# Shaping a minibinder against a glutathione transferase

An arginine reaches out from a loop at the edge of this binding site, beside a hydrophobic groove and the target's C-terminal helix. The target is a glutathione transferase from a jawed vertebrate, and the binder is a three-helix protein of 66 residues.

Target sequence: MGLELYLDLISQPCRAVYIFARSNNIPFEFKHVELLKGQQRTEEFRKVNLLMTVPALKDDSFTLAESIAIFLYLARKFKTPDHWYPADLQKRARVDEYMAWQHTTIHAKAGIILVQKMLTLIITGKPVPAEKMQSLIEELNVVLSQFEEKFLQDKPFIAGTEVSLADLLALEDLVQPLSVGHDPFEGRPKLAEWRQRVEGAVGKQLCQEAHQVLLNSSNPSADKLPPEVLEHLKKKYLQ

Starting binder: MSHYEIGKLVKEKSDNNNLGFFEALLVIVEEYKEAKESGEITDEEYEEKLEELVDYISDVLLSLMQ

Computed backbone of the complex, before any changes:
């Protein structure tokens, strides 16, 4: 009974939801769904979320998928400070604009780097080739420039003078490449200063705690795949 | 077999044998081999089952982004 959040902090949107809930003192039970153990693809979890994705919310008999929907549900239910999702028409539009834009850009380009690292390691037993890694970084750099130029500009935060859900979602997307040793903030002083402001607003210790889980989880057990499975992976993804 | 059904199978092998994710995959592959050797499934069916398992592994890794 009560509020349950189904999370794995290796996941970008899970960290954002977790930090939002914790920084706003929202009481919840943390239900760990270990993605690298396939726990999201179980009958038990399917009863919580038919999409079998994390984050997921269960509030007594009510279930909800999608991090953006979960954010808005929590903000409304617990009446979190207005700046998280401003009532002001134009500030809210800036939050919505980023949240609508980010899926195929910041989120995807930041997230795919860790996925490629793990997939390459599993398939070949070797690191991602430097040329491929550089290509992924260049793709991320394109959307980072758009983020700074369009969404941040000269503002302290995406919606203006105060932190919002957009900033938190963006931050947790952009910390993901740190898991593979790529620092998207290096060489981008505006972005680095923005990160400090966001972490300051939600709690630097909380961010450090959540980000350490990502860093600890980014080196999964290097169990050897069955040779037959490895051969099919090579055929499908490397040839 | 759907990714949900494969996930259920992986969890069952893991729980029943106290195995990690990749060790459970090894058990499943051995069972597929045994089914092929016994004639329970054809070589083509065996290859399809392996492809389904590979797709499942890829799905698990991509879920890190969801």
């Amino acid at each position: 009974m009560g509020l349950e959040l189904y999370l794995d902090l290796i996941s970008q949107p899970c960290r954002a939801v977790y930090i939002f809930a914790r920084s706003n003192n929202i009481p919840f039970e943390f239900k760990h769904v270990e993605l690298l153990k396939g726990q999201q693809r179980t009958e038990e979890f399917r009863k919580v979320n038919l999409l079998m994705t994390v984050p997921a919310l269960k509030d007594d008999s009510f279930t909800l998928a999608e991090s953006i929907a979960i954010f808005l549900y929590l903000a409304r239910k617990f009446k979190t400070p207005d700046h998280w999702y401003p009532a002001d028409l134009q500030k809210r539009a800036r939050v919505d604009e980023y949240m609508a834009w980010q899926h195929t850009t910041i989120h995807a380009k930041a997230g795919i780097i860790l996925v490629q690292k793990m997939l390459t390691l599993i398939i070949t037993g070797k690191p991602v080739p430097a040329e491929k890694m550089q290509s992924l970084i260049e793709e991320l750099n394109v959307v980072l420039s758009q983020f700074e130029e369009k969404f941040l500009q000269d503002k302290p935060f995406i919606a203006g003078t105060e932190v919002s859900l957009a900033d938190l979602l963006a931050l947790e997307d952009l910390v993901q490449p740190l898991s593979v040793g790529h620092d998207p903030f290096e060489g981008r002083p505006k972005l680095a200063e923005w990160r400090q402001r966001v972490e300051g607003a939600v709690g630097k210790q909380l961010c450090q705690e959540a980000h350490q889980v990502l860093l600890n989880s980014s080196n999964p057990s290097a169990d050897k795949l069955p040779p037959e499975v490895l051969e099919h992976l090579k055929k499908k993804y490397l040839q | 077999m759907s990714h949900y059904e494969i996930g259920k199978l992986v969890k069952e092998k893991s729980d029943n044998n106290n195995l990690g994710f990749f060790e459970a995959l090894l058990v499943i592959v051995e069972e597929y081999k045994e089914a092929k050797e016994s004639g329970e499934i054809t070589d083509e069916e065996y290859e399809e089952k392996l492809e389904e398992l590979v797709d499942y592994i890829s799905d698990v890794l991509l879920s890190l982004m969801q």

All structures and effects on binding here are computed, not measured. Each mutant is compared with the reference, the best design so far. Mutations are always in the binder, and target residues are marked as such.

## 1. Glu51Gln + Met65Leu

Q: If we make Glu51Gln + Met65Leu, do we lose predicted affinity?

A: No, it is kept, and the reference stays. On helix 3, Gln51 rests against target His232, which glutamate only grazed. Leu65 gives up target Ala108 but retains target Gly111, Ile112 and Val115, along with the backbone hydrogen bond to target His107.

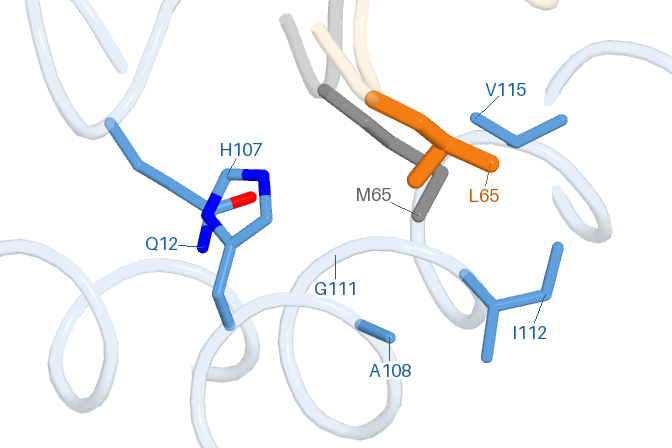
Met65Leu near target His107, Ala108, Gly111, Ile112 and Val115, with the old side chain gray, the new one orange and target residues blue. Each close-up shows one of several predicted models, with close polar atoms joined by dashes; the text goes by what most predictions agree on, which may be fewer bonds.

## 2. Val29Ala + Ile57Val

Q: Is Val29Ala + Ile57Val predicted to be the better binder?

A: No, it is predicted comparable. Ala29, on helix 2, keeps target Pro226 but loses target Glu228, and position 57 remains marginal. Binder Lys33 loses its salt bridge to target Glu228, and binder Glu47 its hydrogen bond to target His232, so neither seems essential.

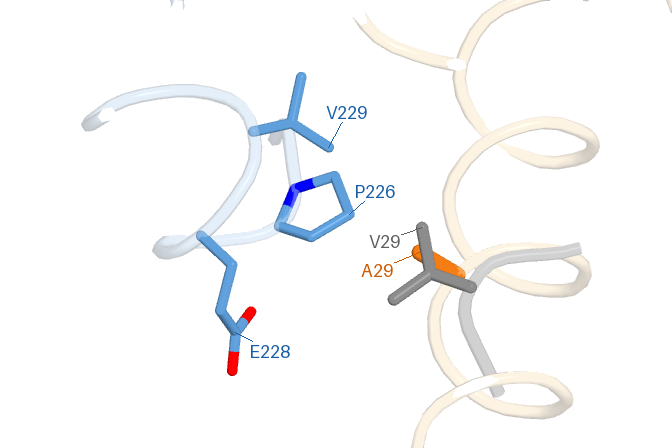
Val29Ala beside target Pro226, Glu228 and Val229.

## 3. Tyr4Arg + Leu26Glu

Q: Would Tyr4Arg + Leu26Glu be expected to outcompete the reference?

A: Plausibly not; they look evenly matched. Arg4, on helix 1, keeps tyrosine's contacts with target Arg46 and Met52 and adds a salt bridge to target Glu43. The like charge of target Arg46 may offset that attraction. Glu26 largely lets go of target Pro226.

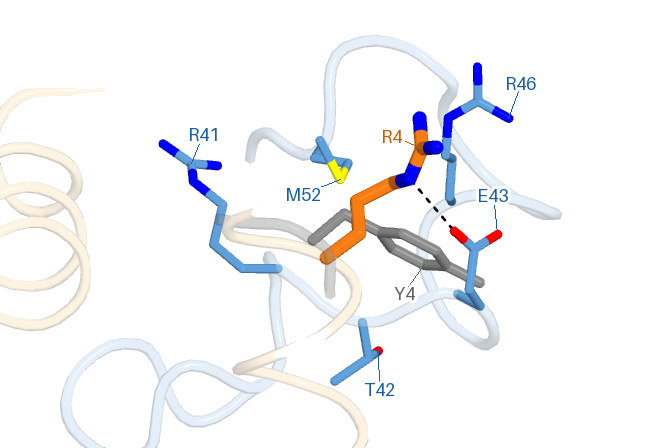
Tyr4Arg beside target Glu43, Arg46 and Met52.

## 4. Leu26Glu + Glu47Asp

Q: Does Leu26Glu + Glu47Asp cost us predicted affinity?

A: No, it holds. This time Glu26 lies against target Pro226, as leucine does. The shorter Asp47 loses the hydrogen bond to target His232, which again looks dispensable.

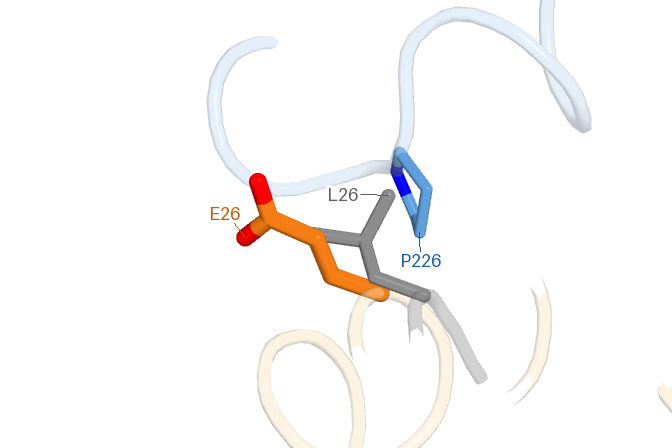
Leu26Glu beside target Pro226.

## 5. Val54Leu + Asp55Thr

Q: Is Val54Leu + Asp55Thr the better binder in the prediction?

A: No, it is comparable. Val54 sits against target Val229, His232, Leu233 and Lys236, whereas Leu54 meets target Ile123 instead. Thr55 forfeits the salt bridge to target Lys236. The contacts do not explain why so much rearrangement changes so little.

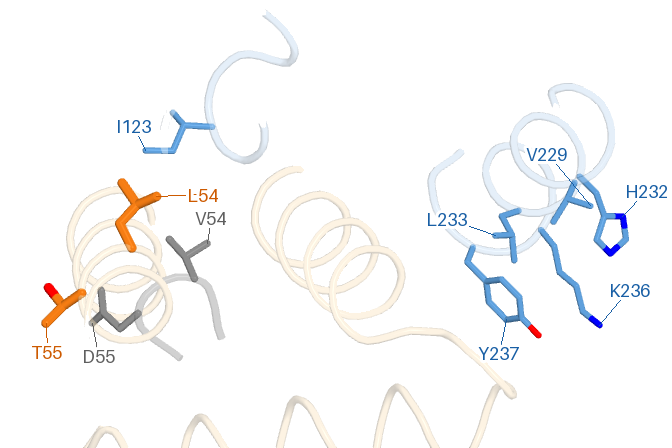
Val54Leu + Asp55Thr with target Ile123, Val229, His232, Leu233 and Lys236.

## 6. Phe22Tyr + Leu62Phe

Q: Would Phe22Tyr + Leu62Phe be expected to outcompete the reference?

A: Yes, plausibly it would, and it becomes the reference. Tyr22, on helix 2, keeps target Leu225 and trades target Ile122 for Lys224, a more polar neighbor that may suit its hydroxyl. Leu62 only brushes target Val115, while the larger Phe62 covers both it and target Ile112. Either mutation could be responsible.

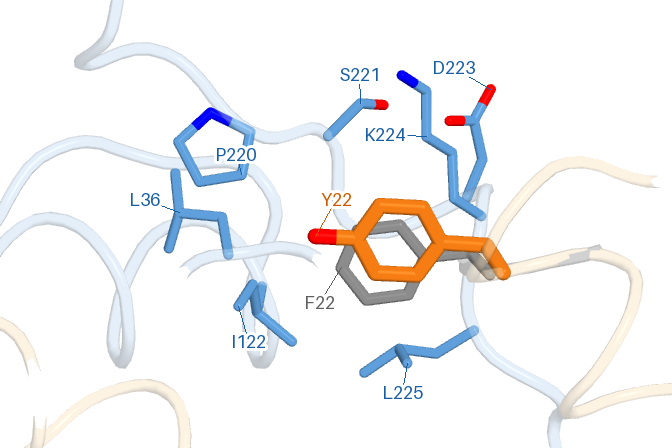
Phe22Tyr near target Ile122, Lys224 and Leu225.

## 7. Leu26His + Glu51Asp

Q: If we make Leu26His + Glu51Asp, do we lose predicted affinity?

A: No, it is kept, but the reference stands. His26 stays on target Pro226 and hydrogen bonds to the backbone of target Lys224, which a leucine side chain cannot do. Asp51 bonds to target His232. Added hydrogen bonds need not pay, since polar groups must first shed water.

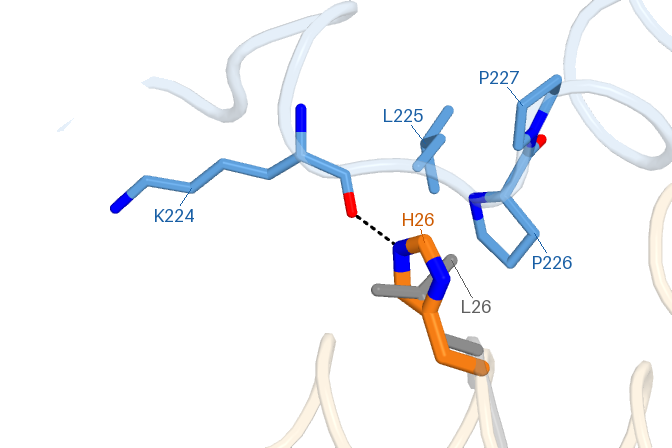
Leu26His beside target Lys224 and Pro226.

## 8. Glu47Leu + Leu61Asn

Q: Is Glu47Leu + Leu61Asn predicted to be the better binder?

A: No, it is predicted far worse, and it cannot be placed reliably on the target. In the reference, Glu47 bonds to target His232, and Leu61 nestles against target Met118, Leu119 and Ile122. Mutants 2 and 4 tolerate losing that bond, so polar asparagine in a greasy patch is the likelier cause.

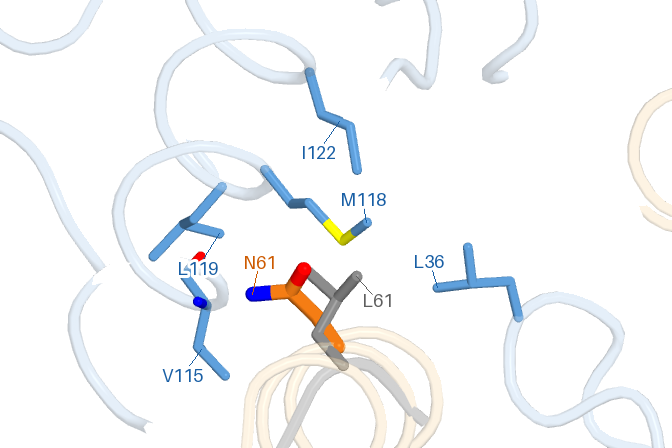
Leu61Asn laid onto the earlier design's pose, near target Met118, Leu119 and Ile122.

## 9. His3Tyr + Met65Ile

Q: Would His3Tyr + Met65Ile be expected to outcompete the reference?

A: Plausibly not; they look level. Either ring at position 3 only skims target Arg41. Ile65 keeps target Gly111 and the backbone bond to target His107, but loses target Ala108, Ile112 and Val115. As in mutant 1, methionine seems replaceable by another hydrophobic residue.

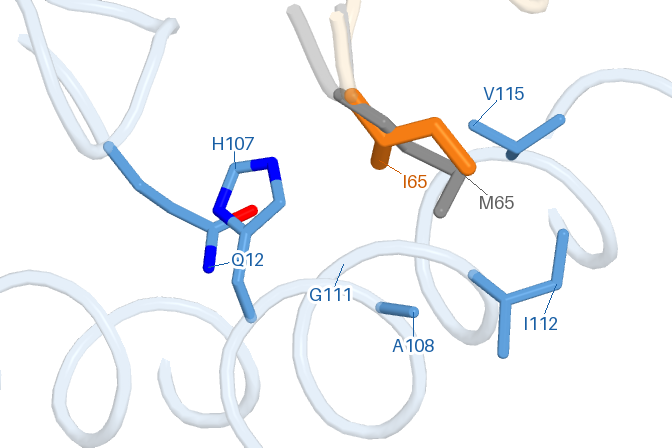
Met65Ile near target His107, Ala108, Gly111, Ile112 and Val115.

## 10. Gly7Ser + Phe62Leu

Q: If we make Gly7Ser + Phe62Leu, do we lose predicted affinity?

A: Yes, it falls. Ser7, on helix 1, reaches target Arg41 and bonds to the backbone of target Gly38, where glycine offers almost nothing. Leu62, however, loses the ring's hold on target Ile112 and Val115. With mutant 6, this suggests Phe62 matters, though serine could also be crowding the target's loop.

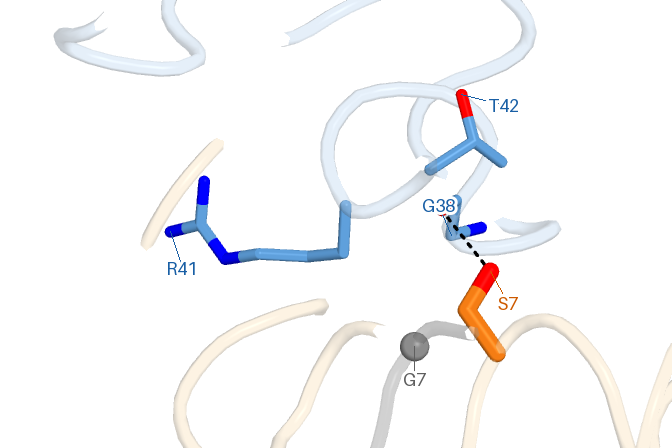
Gly7Ser beside target Gly38, Arg41 and Thr42.

## 11. Leu26His + Val54Ala

Q: Is Leu26His + Val54Ala predicted to be the better binder?

A: Yes, it is predicted far better and becomes the reference. His26 again bonds to the backbone of target Lys224. Ala54 releases target Val229 but keeps target His232 and Leu233. Meanwhile binder Ile57 settles on target Leu225 and Leu233, and binder Gln66 bonds to target Arg41.

The smaller alanine may let helix 3 seat more snugly. His26 brings no gain alongside Asp51 in mutant 7, which points to alanine or to the pairing, but neither mutation is tested alone.

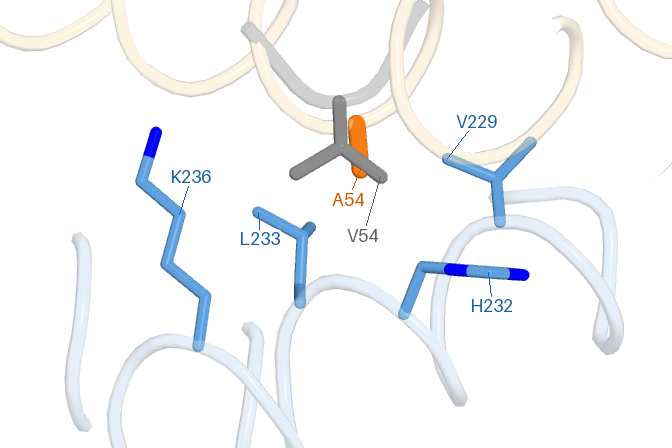
Val54Ala beside target Val229, His232 and Leu233.

## 12. Lys11Glu + Tyr22Phe

Q: Would Lys11Glu + Tyr22Phe be expected to outcompete the reference?

A: No, plausibly it would lose. Reversing the charge at position 11, on helix 1, breaks a salt bridge to target Glu44. Glu11 bonds to the backbone of target Glu43, but this acidic stretch probably prefers lysine. Phe22 keeps target Lys224 and Leu225, so the contacts reveal no cost of removing the hydroxyl, though there may be one.

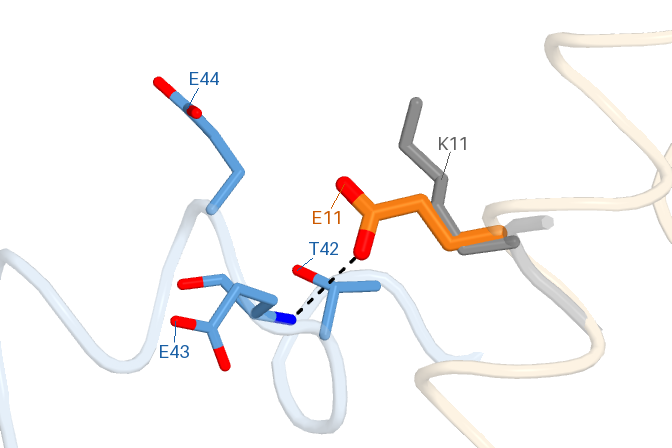
Lys11Glu beside target Thr42, Glu43 and Glu44.

## 13. Ser2Thr + Ser58Glu

Q: Does Ser2Thr + Ser58Glu cost us predicted affinity?

A: No, it holds, and the reference stays. Position 2 has no lasting contact either way. On helix 3, Glu58 exchanges serine's hydrogen bond to target Tyr237 for a salt bridge to target Lys236, apparently an even trade.

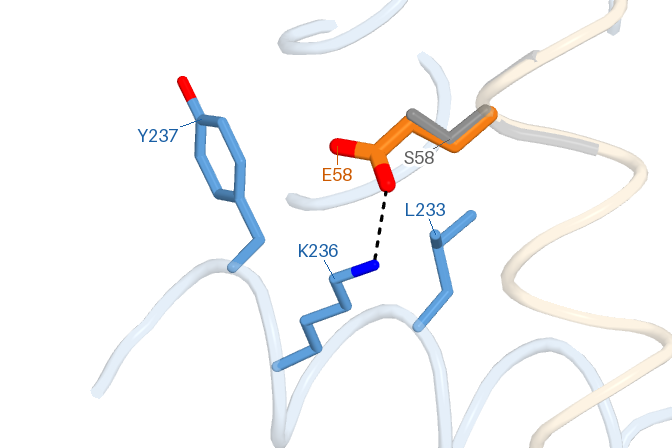
Ser58Glu beside target Lys236 and Tyr237.

## 14. Ser58Glu + Leu64Ile

Q: Is Ser58Glu + Leu64Ile predicted to be the better binder?

A: No, it is predicted comparable. Glu58 repeats its exchange. Ile64 stays against target Ile10, Leu36 and Met118 while losing target Leu35 and Val115, so this hydrophobic pocket seems to accept either branching pattern.

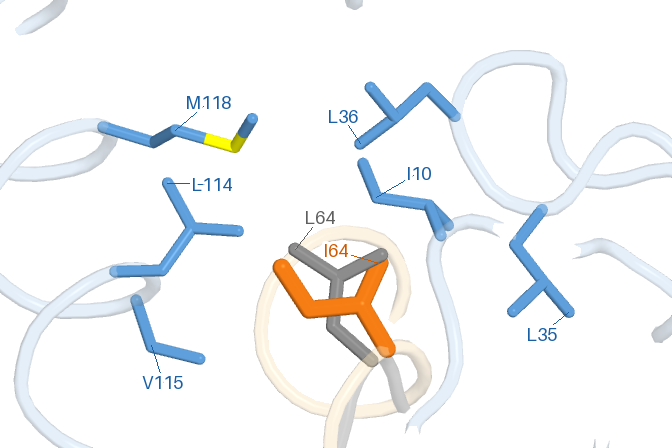
Leu64Ile among target Ile10, Leu35, Leu36, Val115 and Met118.

## 15. Tyr4Arg + Ser63Leu

Q: Would Tyr4Arg + Ser63Leu be expected to outcompete the reference?

A: No, plausibly it would lose badly, and its position on the target is uncertain. In the reference, Tyr4 lies across target Thr42, Glu43, Arg46 and Met52 and bonds to target Glu43, while Ser63 bonds to target Gln40. Mutant 3 tolerates Arg4, albeit in an earlier background, so suspicion falls on Leu63.

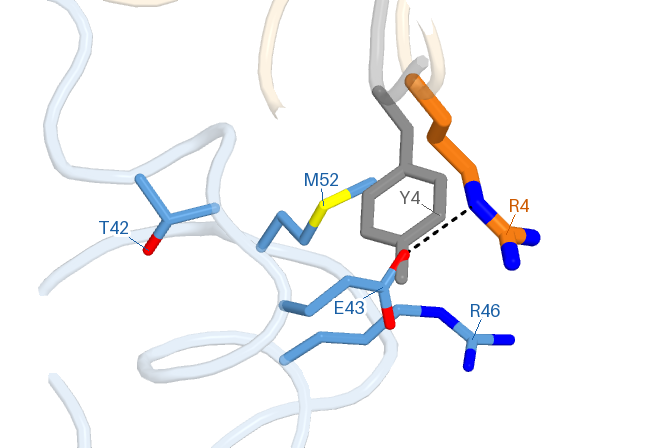
Tyr4Arg with target Thr42, Glu43, Arg46 and Met52.

## 16. Tyr22Phe + Ser63Leu

Q: If we make Tyr22Phe + Ser63Leu, do we lose predicted affinity?

A: Yes, it falls sharply. Phe22 retains its neighbors. Leu63 presses on target Gln40 without serine's hydrogen bond, and binder Ile57, Val60 and Leu64 lose target Leu233, Leu36 and Val115, respectively. Leucine's bulk may be levering helix 3 away, which would also fit mutant 15, though Phe22 may share the blame.

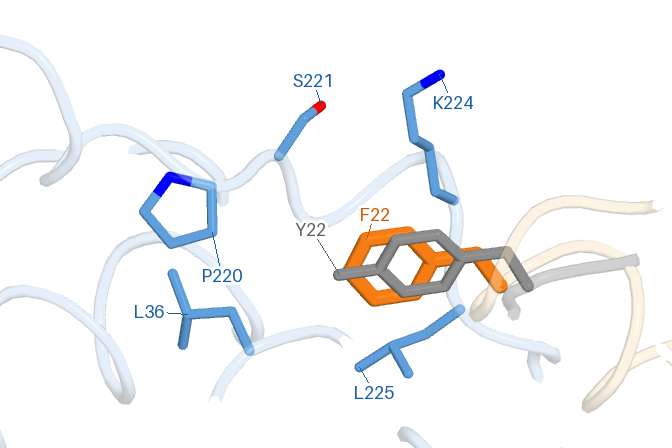
Tyr22Phe near target Lys224 and Leu225.

## 17. Leu50Arg + Leu53Ala

Q: Is Leu50Arg + Leu53Ala predicted to be the better binder?

A: No, it is predicted far worse. Arg50 loses target His232 and touches target Glu228 without forming a salt bridge. Ala53 no longer reaches target Val229, and the hydrogen bonds from binder His26 and Glu47 disappear. One or both leucines probably brace helix 3 against the target's C-terminal helix.

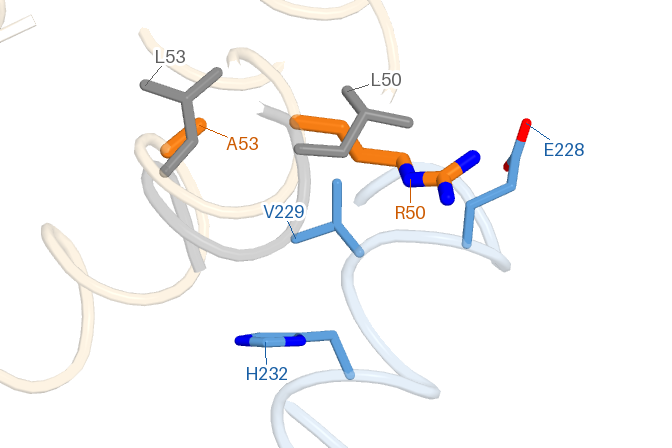
Leu50Arg + Leu53Ala beside target Glu228, Val229 and His232.

## 18. Tyr22Phe + His26Leu

Q: Would Tyr22Phe + His26Leu be expected to outcompete the reference?

A: No, plausibly it would lose by a wide margin. Phe22 keeps its contacts and Leu26 still touches target Pro226, but the bond to the backbone of target Lys224 is gone. Binder Ile57 also leaves target Leu233. Ala54 remains, so it appears insufficient without one or both polar rings.

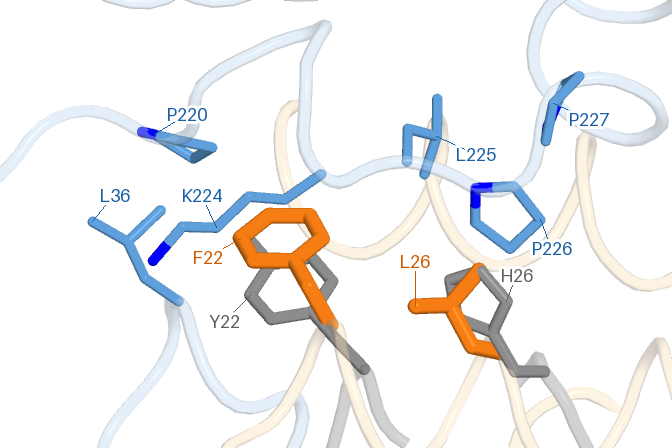
Tyr22Phe + His26Leu beside target Lys224, Leu225 and Pro226.

## What this target wants from a binder

The best design is mutant 11, carrying Phe22Tyr + Leu26His + Val54Ala + Leu62Phe. It is predicted to bind far better than the start, with a confidently modelled interface.

Final binder: MSHYEIGKLVKEKSDNNNLGFYEALHVIVEEYKEAKESGEITDEEYEEKLEELADYISDVLFSLMQ

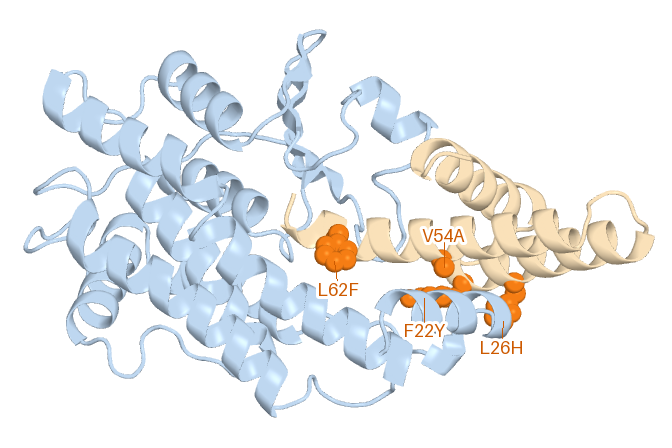
The final complex, target pale blue and binder pale orange, with side chains that differ from the start as orange spheres.

The predictions favor a hydrophobic face along the binder's helix 3. Leu50, Leu53, a small Ala54 and Ile57 meet the target's C-terminal stretch, while Leu61, an aromatic Phe62, Leu64 and Met65 fill the groove around target Val115. Positions 64 and 65 accept similar hydrophobic substitutes.

On helix 2, they favor the polar rings Tyr22 and His26 against target Lys224 to Pro226, with histidine bonding to the backbone. At the target's loop around Arg41, they favor a small, polar binder Ser63 beside target Gln40, and probably a positive binder Lys11 beside target Glu44. The polar contacts of binder positions 33, 47, 55 and 58 look negotiable.

The changes to avoid, each inferred from paired mutations, are a polar residue at binder position 61, bulk at 63, an acid at 11, replacing the leucines at 50 and 53 together, and returning 22, 26 or 62 to their starting side chains.